Researcher: This site on a DUF1801 domain-containing protein from Actinomycetes mixes aromatic rings, acidic side chains and exposed backbone. How can a nanobody cover the greasy parts while satisfying the polar ones?

The target is MAPQFATIDDYIASYPDDVQSILEEVRRTIRSAVPAPGETISYAMPTITLDGKPLVYFAAWKQHIGLYPIPRADEATERDLAPYRSTKDTVKLPFDKPIPYDLVKRLAELLVTKRAENAD

The starting nanobody is QVQLVESGGGLVQAGGSLRLSCAASGFTFSSEQMAWYRQAPGKEREWVAAIDPSTGRTRYADSVKGRFTISRDNAKNTVYLQMNSLKPEDTAVYYCNVLVMRNDGPGQPYWGQGTQVTVSA

Folding the sequences together gives this model.
Amino acid sequence: MAPQFATIDDYIASYPDDVQSILEEVRRTIRSAVPAPGETISYAMPTITLDGKPLVYFAAWKQHIGLYPIPRADEATERDLAPYRSTKDTVKLPFDKPIPYDLVKRLAELLVTKRAENAD
Amino acid sequence: QVQLVESGGGLVQAGGSLRLSCAASGFTFSSEQMAWYRQAPGKEREWVAAIDPSTGRTRYADSVKGRFTISRDNAKNTVYLQMNSLKPEDTAVYYCNVLVMRNDGPGQPYWGQGTQVTVSA
């Protein structure tokens, strides 16, 4: 089994400069929405954790950033997400358009809220 | 199939130099960032250096800045690591790395089998 990257820093370092900049801003944006965020690599992808449990994964594909899992949100948020929705709970952020960091932050906040609701 | 083959490792005295090579095949070499990582016994594999495919911009871990130089030769599908002023702390297996960006999945990292560098005090 080929080793995965040990850290998000090492993962990002393996990418070209322009992709690194996007990955770092996605990372920073998600972390800004998560209280006491942790980091790990899981399923060979950068993973932001909350309370030591995976909250959201992100990864670079050739032409976009993928975010997982992004469950169904409220109707207003879903309208904003529509151009980025893919199959299942996948959101794709294309490199050839401005990355909607405000939306990324809203998605991270949604995940934090849903985690809290499921805990009671 | 992606293959990366490192060479040039060996035993060297502190303060000495080595040049590592990595021969690559099975992907479009000129389109991909190439990198060197290293793993000392009992430690996690850590990033050392990278070279951007389009700009040629090089980046280095702080621990090797000013001592190591990464370069590439697209005609030979080869990436190099010139290591100068070697310290015992540089002792590790050195791995060549490429991350192949894909349309059908997240970027896929590939690794060579590594070359041992041992720096004696």
């Amino acid at each position: 089994m080929a080793p995965q990257f040990a850290t998000i820093d090492d993962y990002i370092a393996s990418y070209p400069d322009d992709v690194q900049s996007i990955l770092e801003e996605v990372r920073r944006t998600i972390r800004s929405a998560v209280p006491a965020p942790g980091e790990t690599i899981s399923y060979a992808m950068p993973t932001i954790t909350l309370d030591g449990k995976p909250l959201v994964y992100f990864a670079a594909w050739k032409q976009h950033i993928g975010l997982y899992p992004i469950p169904r949100a409220d109707e207003a948020t879903e309208r904003d997400l529509a151009p980025y929705r893919s199959t299942k709970d996948t959101v794709k952020l294309p490199f050839d358009k401005p990355i909607p960091y405000d939306l990324v932050k809203r998605l991270a906040e949604l995940l934090v809220t849903k985690r809290a609701e499921n805990a009671d | 199939q992606v293959q990366l083959v490192e060479s040039g490792g060996g035993l060297v005295q502190a303060g000495g130099s080595l040049r590592l090579s990595c021969a690559a095949s099975g992907f479009t070499f000129s389109s991909e960032q190439m990198a060197w990582y290293r793993q000392a016994p009992g430690k996690e594999r850590e990033w050392v250096a990278a070279i951007d495919p389009s700009t040629g911009r090089t980046r280095y871990a702080d621990s090797v800045k000013g001592r190591f130089t990464i370069s590439r030769d697209n005609a030979k599908n080869t990436v190099y690591l010139q290591m100068n002023s070697l310290k015992p702390e540089d002792t590790a297996v050195y791995y060549c790395n490429v991350l192949v960006m894909r349309n059908d999945g997240p970027g896929q990292p590939y690794w060579g089998q590594g070359t041992q560098v041992t720096v004696s005090a």

Modeller: Its framework and CDR3 cover the target's Phe5, CDR1 and CDR2 face the stretch from Ala13 to Asp17, and CDR3 runs along Ala59 to Lys62. Numbering is sequential along each chain, not an antibody scheme. All structures and outcomes here are computed, not measured.

Researcher: What does D104S do in CDR3?

Modeller: The calculation strongly disfavors it and finds no reliable binding arrangement. Asp104 only grazes the target's Trp61, so contacts don't explain this. Its charge may matter, or it may shape the loop.

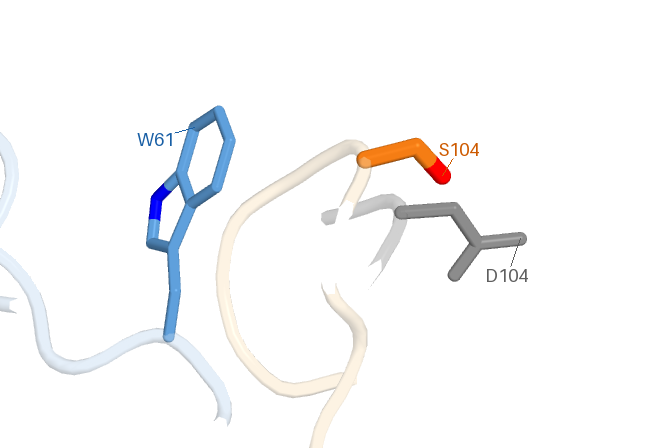
D104S beside the target's Trp61, with the old side chain gray, the new one orange and target residues blue. Only one of the repeated predictions is pictured each time, with dashes for its possible hydrogen bonds; the text goes by what most predictions agree on, which may be fewer bonds.

Researcher: And A50S and P53L in CDR2, together with D104Y?

Modeller: This mutant is expected to be a much weaker binder than the start, again without a dependable pose. Originally, Ala50 brushes the target's Ala13 and Pro53 makes no lasting contact. Losing Asp104 could be enough, but the swaps can't be separated.

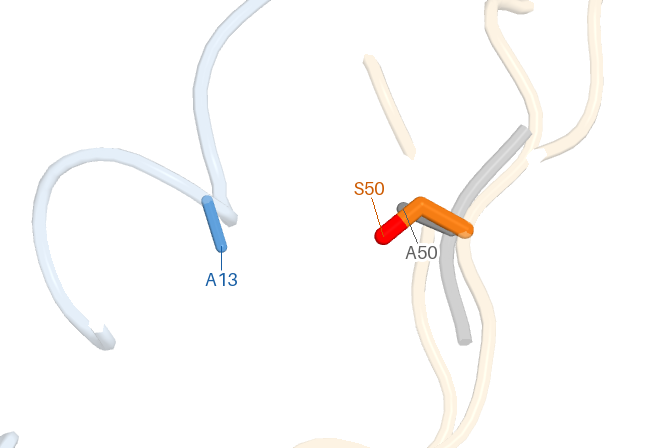
A50S near the target's Ala13.

Researcher: What about Q33Y in CDR1?

Modeller: The calculation is about neutral, so the start remains the current lead. Gln33 hydrogen-bonds to the target backbone at Ala13, Ser14 and Tyr15. Tyrosine instead lies against Ser14, Tyr15 and Pro16 and bonds to Asp17 and Gln20, while the binder's Asp52 loses its hydrogen bond to Asp17. Gains and losses seem to cancel.

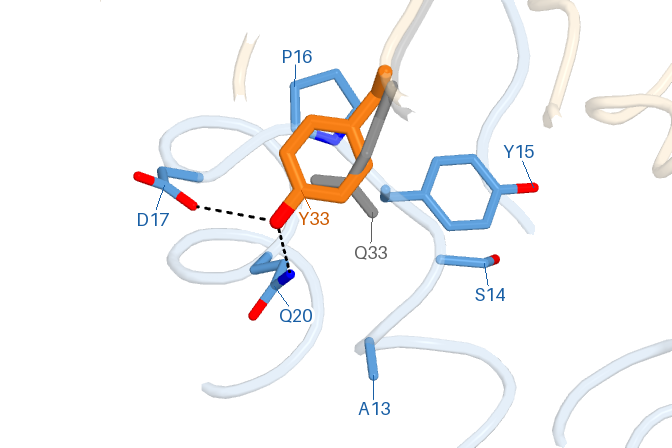
Q33Y with target residues Ala13 through Asp17 and Gln20.

Researcher: And Q33N?

Modeller: It is strongly favored by the calculation and becomes the current lead. Asn33 keeps the backbone bonds to the target's Ala13 and Ser14, gives up the one to Tyr15, and nestles against Ser14, Tyr15 and Pro16. The shorter amide probably combines hydrogen bonding with a closer fit.

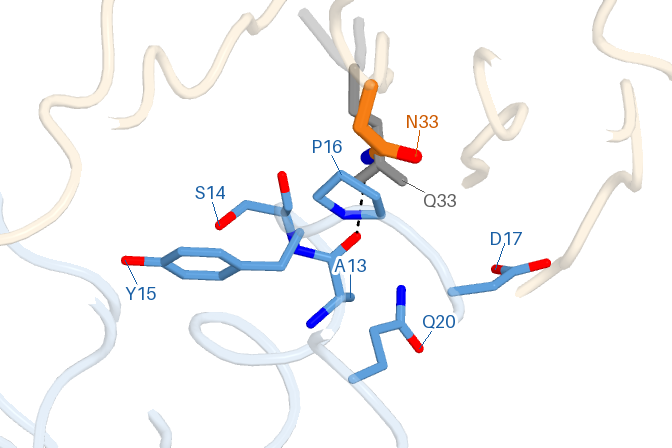
Q33N with target residues Ala13 through Asp17 and Gln20.

Researcher: How does L99M in CDR3 fare?

Modeller: A stronger binder is expected, so Met99 is carried forward. Both side chains touch the target's Phe5, Ser14 and Tyr15, and the binder's Met101 actually loses contact with Val19. The contacts give no clear reason, though unbranched methionine may fit more easily.

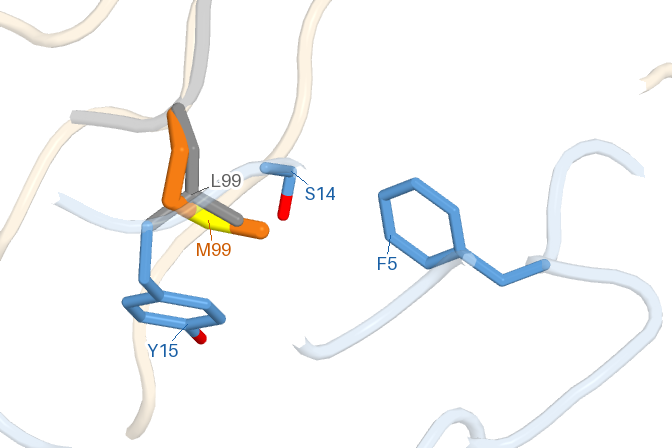
L99M among the target's Phe5, Ser14 and Tyr15.

Researcher: What happens with G105A, further along that loop?

Modeller: The calculation disfavors it. Either residue only skims the target's Trp61, but the neighboring Pro106 leaves the target's Ala59, even as Met101 regains Val19. Glycine may permit a turn that alanine strains.

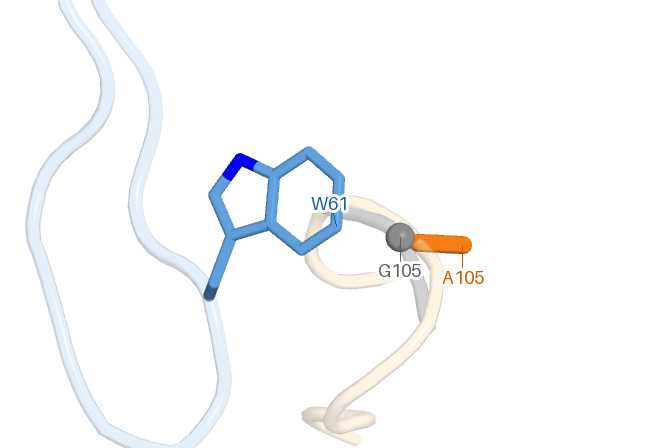
G105A beside the target's Trp61.

Researcher: And R102G, also in CDR3?

Modeller: That mutant is expected to bind far more weakly. Arg102 makes a backbone-to-backbone hydrogen bond with the target's Lys62, which disappears with glycine. The binder's Asn103 also loses Lys62 and Pro106 loses Ala59, while Met101 picks up Ala60 and Trp61. Extra flexibility probably lets the loop shift.

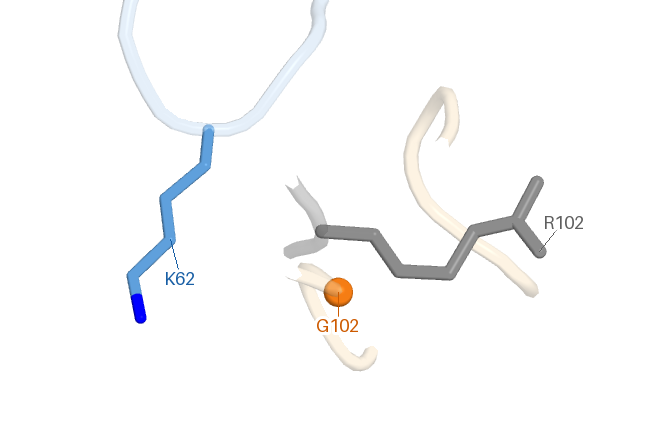
R102G beside the target's Lys62.

Researcher: What about R57H in CDR2?

Modeller: The prediction is essentially unchanged, and Arg57 stays. Its salt bridge to the target's Asp17 becomes a hydrogen bond with histidine. The binder's Trp47, Arg59 and Met101 gain contacts, which may compensate, and Arg59 still offers a positive charge nearby.

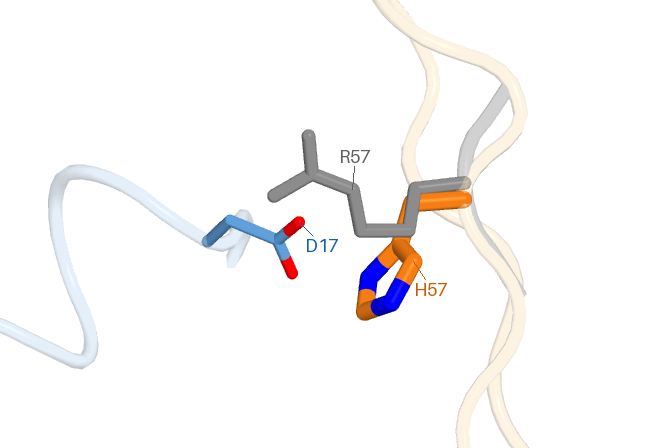
R57H beside the target's Asp17.

Researcher: Suppose CDR3 takes M99T, N103T and D104E together?

Modeller: The combination is favored by the calculation, and all three enter the current lead. Thr99 gives up the target's Phe5 but keeps Ser14 and Tyr15, adding a hydrogen bond to Ser14. Thr103 rests against Lys62 as asparagine did, and Glu104 remains marginal to Trp61. The binder's Met101 also gains Pro16 and Val19. The new bond is a plausible contributor, but no single swap can take the credit.

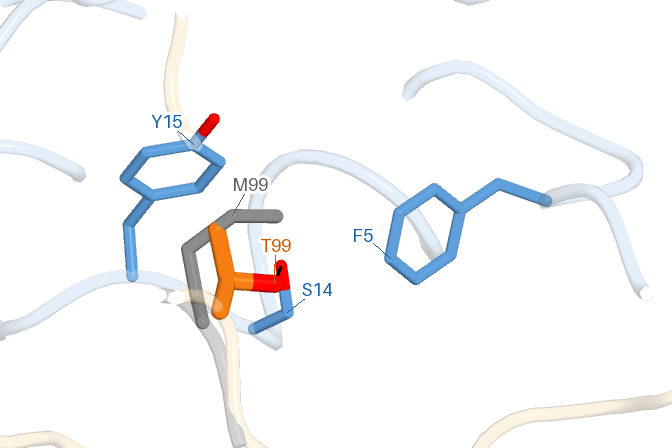
M99T among the target's Phe5, Ser14 and Tyr15.

Researcher: What if T99L restores the original leucine?

Modeller: A much weaker binder is expected. Leucine recovers contact with the target's Phe5 but cannot hydrogen-bond to Ser14. This isolates position 99 and suggests that a small hydroxyl-bearing side chain is worth more here than leucine's hydrophobic reach.

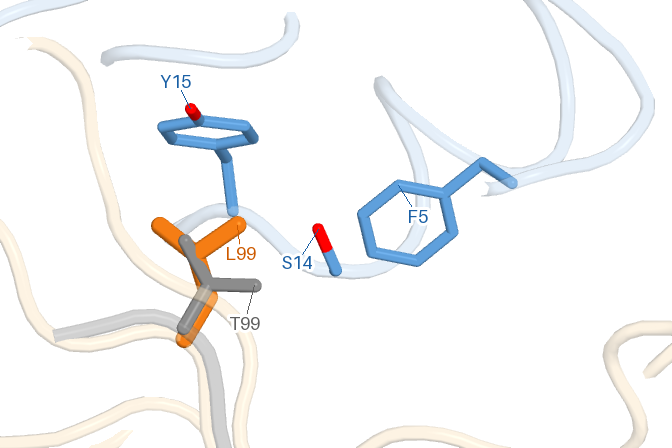
T99L among the target's Phe5, Ser14 and Tyr15.

Researcher: How about N33I, P53F and T99A, one in each CDR?

Modeller: They are heavily disfavored by the calculation, which settles on no trustworthy complex. The swaps remove the amide and hydroxyl that bond to the target's Ala13 and Ser14, and put a bulky ring where Pro53 now meets the target's Pro16. Any of these could be responsible.

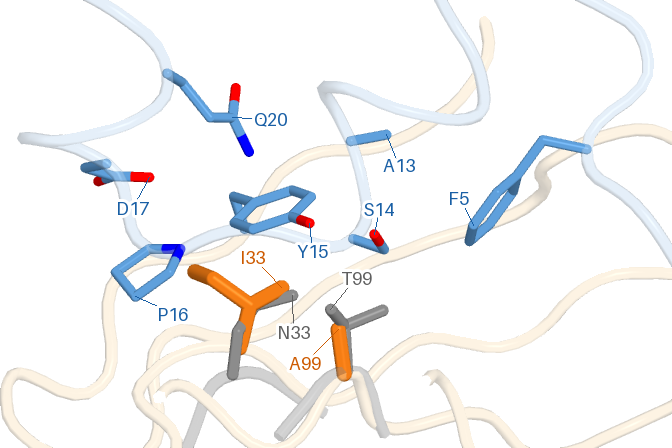
N33I and T99A, laid onto the earlier design's pose, with the target's Phe5, Ala13 through Asp17 and Gln20.

Researcher: What does R102H do?

Modeller: It is expected to weaken binding. Histidine preserves the backbone bond to the target's Lys62, yet the binder's Pro106 loses Ala59, as it did with glycine here. Arginine's side chain may therefore help position the loop.

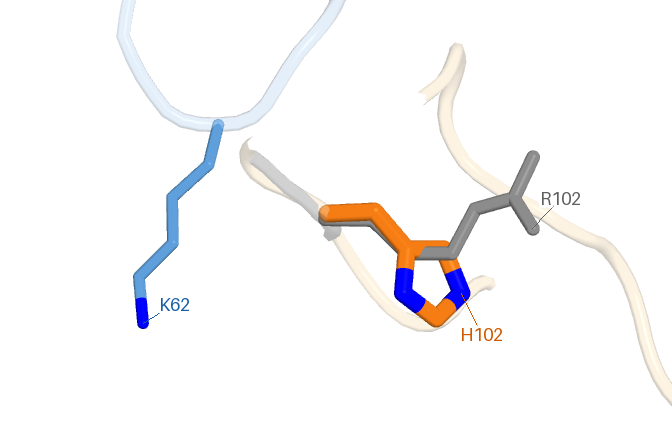
R102H beside the target's Lys62.

Researcher: And E104D?

Modeller: The calculation shows no real preference, so Glu104 stays. Both acids make only glancing contact with the target's Trp61. That suggests D104E added little to the earlier triple swap and, given the serine result, that charge may count for more than length.

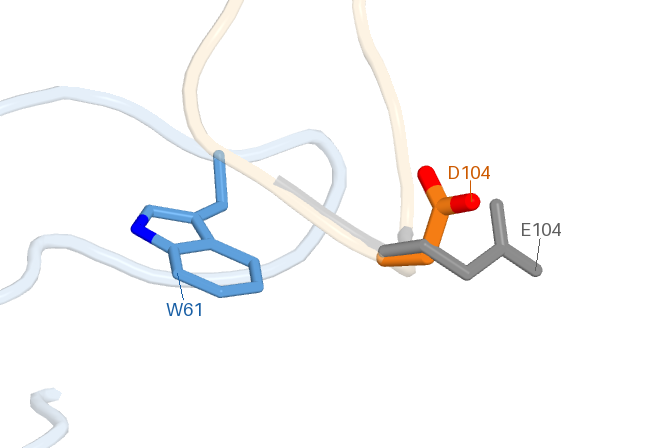
E104D beside the target's Trp61.

Researcher: What about M101T in CDR3?

Modeller: This mutant is disfavored by the calculation. Met101 spans the target's Tyr15, Pro16, Val19 and Lys62, whereas threonine retains only Tyr15 and Lys62. It seems too short to cover this largely hydrophobic patch.

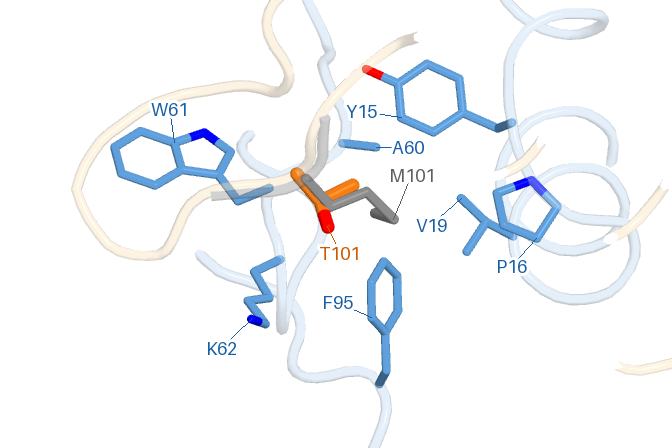
M101T with the target's Tyr15, Pro16, Val19 and Lys62 among the surrounding residues.

Researcher: And N33Q, returning to glutamine?

Modeller: Expect a weaker binder. Glutamine regains the backbone bond to the target's Tyr15 and still touches Tyr15 and Pro16, but loses the close packing against Ser14. Fit appears to outweigh an extra hydrogen bond.

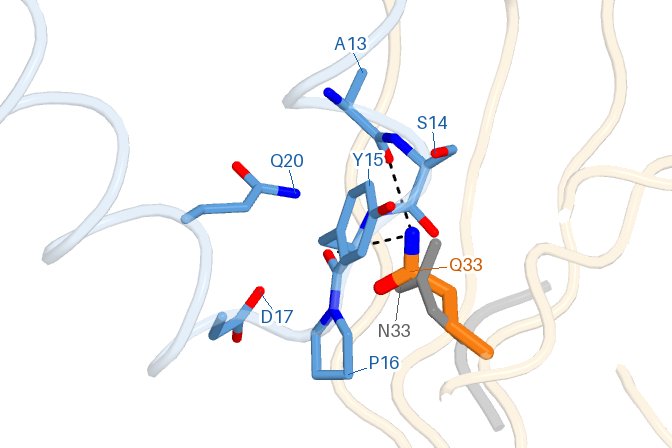
N33Q with target residues Ala13 through Asp17 and Gln20.

Researcher: Which design comes out best overall?

Modeller: The one carrying Q33N, L99T, N103T and D104E. It is expected to be a much stronger binder than the start, and its interface is predicted with confidence.

Its sequence is QVQLVESGGGLVQAGGSLRLSCAASGFTFSSENMAWYRQAPGKEREWVAAIDPSTGRTRYADSVKGRFTISRDNAKNTVYLQMNSLKPEDTAVYYCNVTVMRTEGPGQPYWGQGTQVTVSA

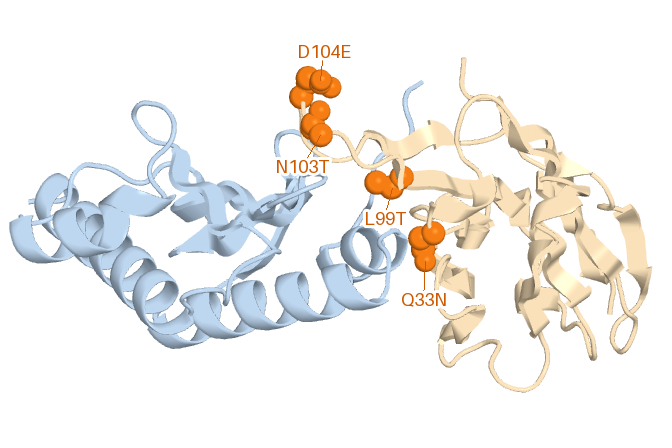
The whole final complex, with the target pale blue, the binder pale orange and side chains that differ from the start as orange spheres.

Researcher: So what does this target want from a binder?

Modeller: The predictions favor compact polar side chains around the target's Ala13 and Ser14: asparagine at binder position 33 and threonine at 99. At 101 they favor a long hydrophobic side chain reaching Tyr15, Pro16 and Val19. Arg102 and Gly107 pair with the target backbone at Lys62 and Ala60, and the loop does best with Gly105 and either acid at 104.

The binder's Arg57 and Arg59 meet the target's Asp17, although histidine is tolerated at 57. Its Tyr37, Pro109 and Trp111 cover the target's Phe5, but no swap tests them. The predictions argue against leucine at 99, shortening Met101, replacing Arg102 or Gly105, and removing the acid at 104, however little it touches the target.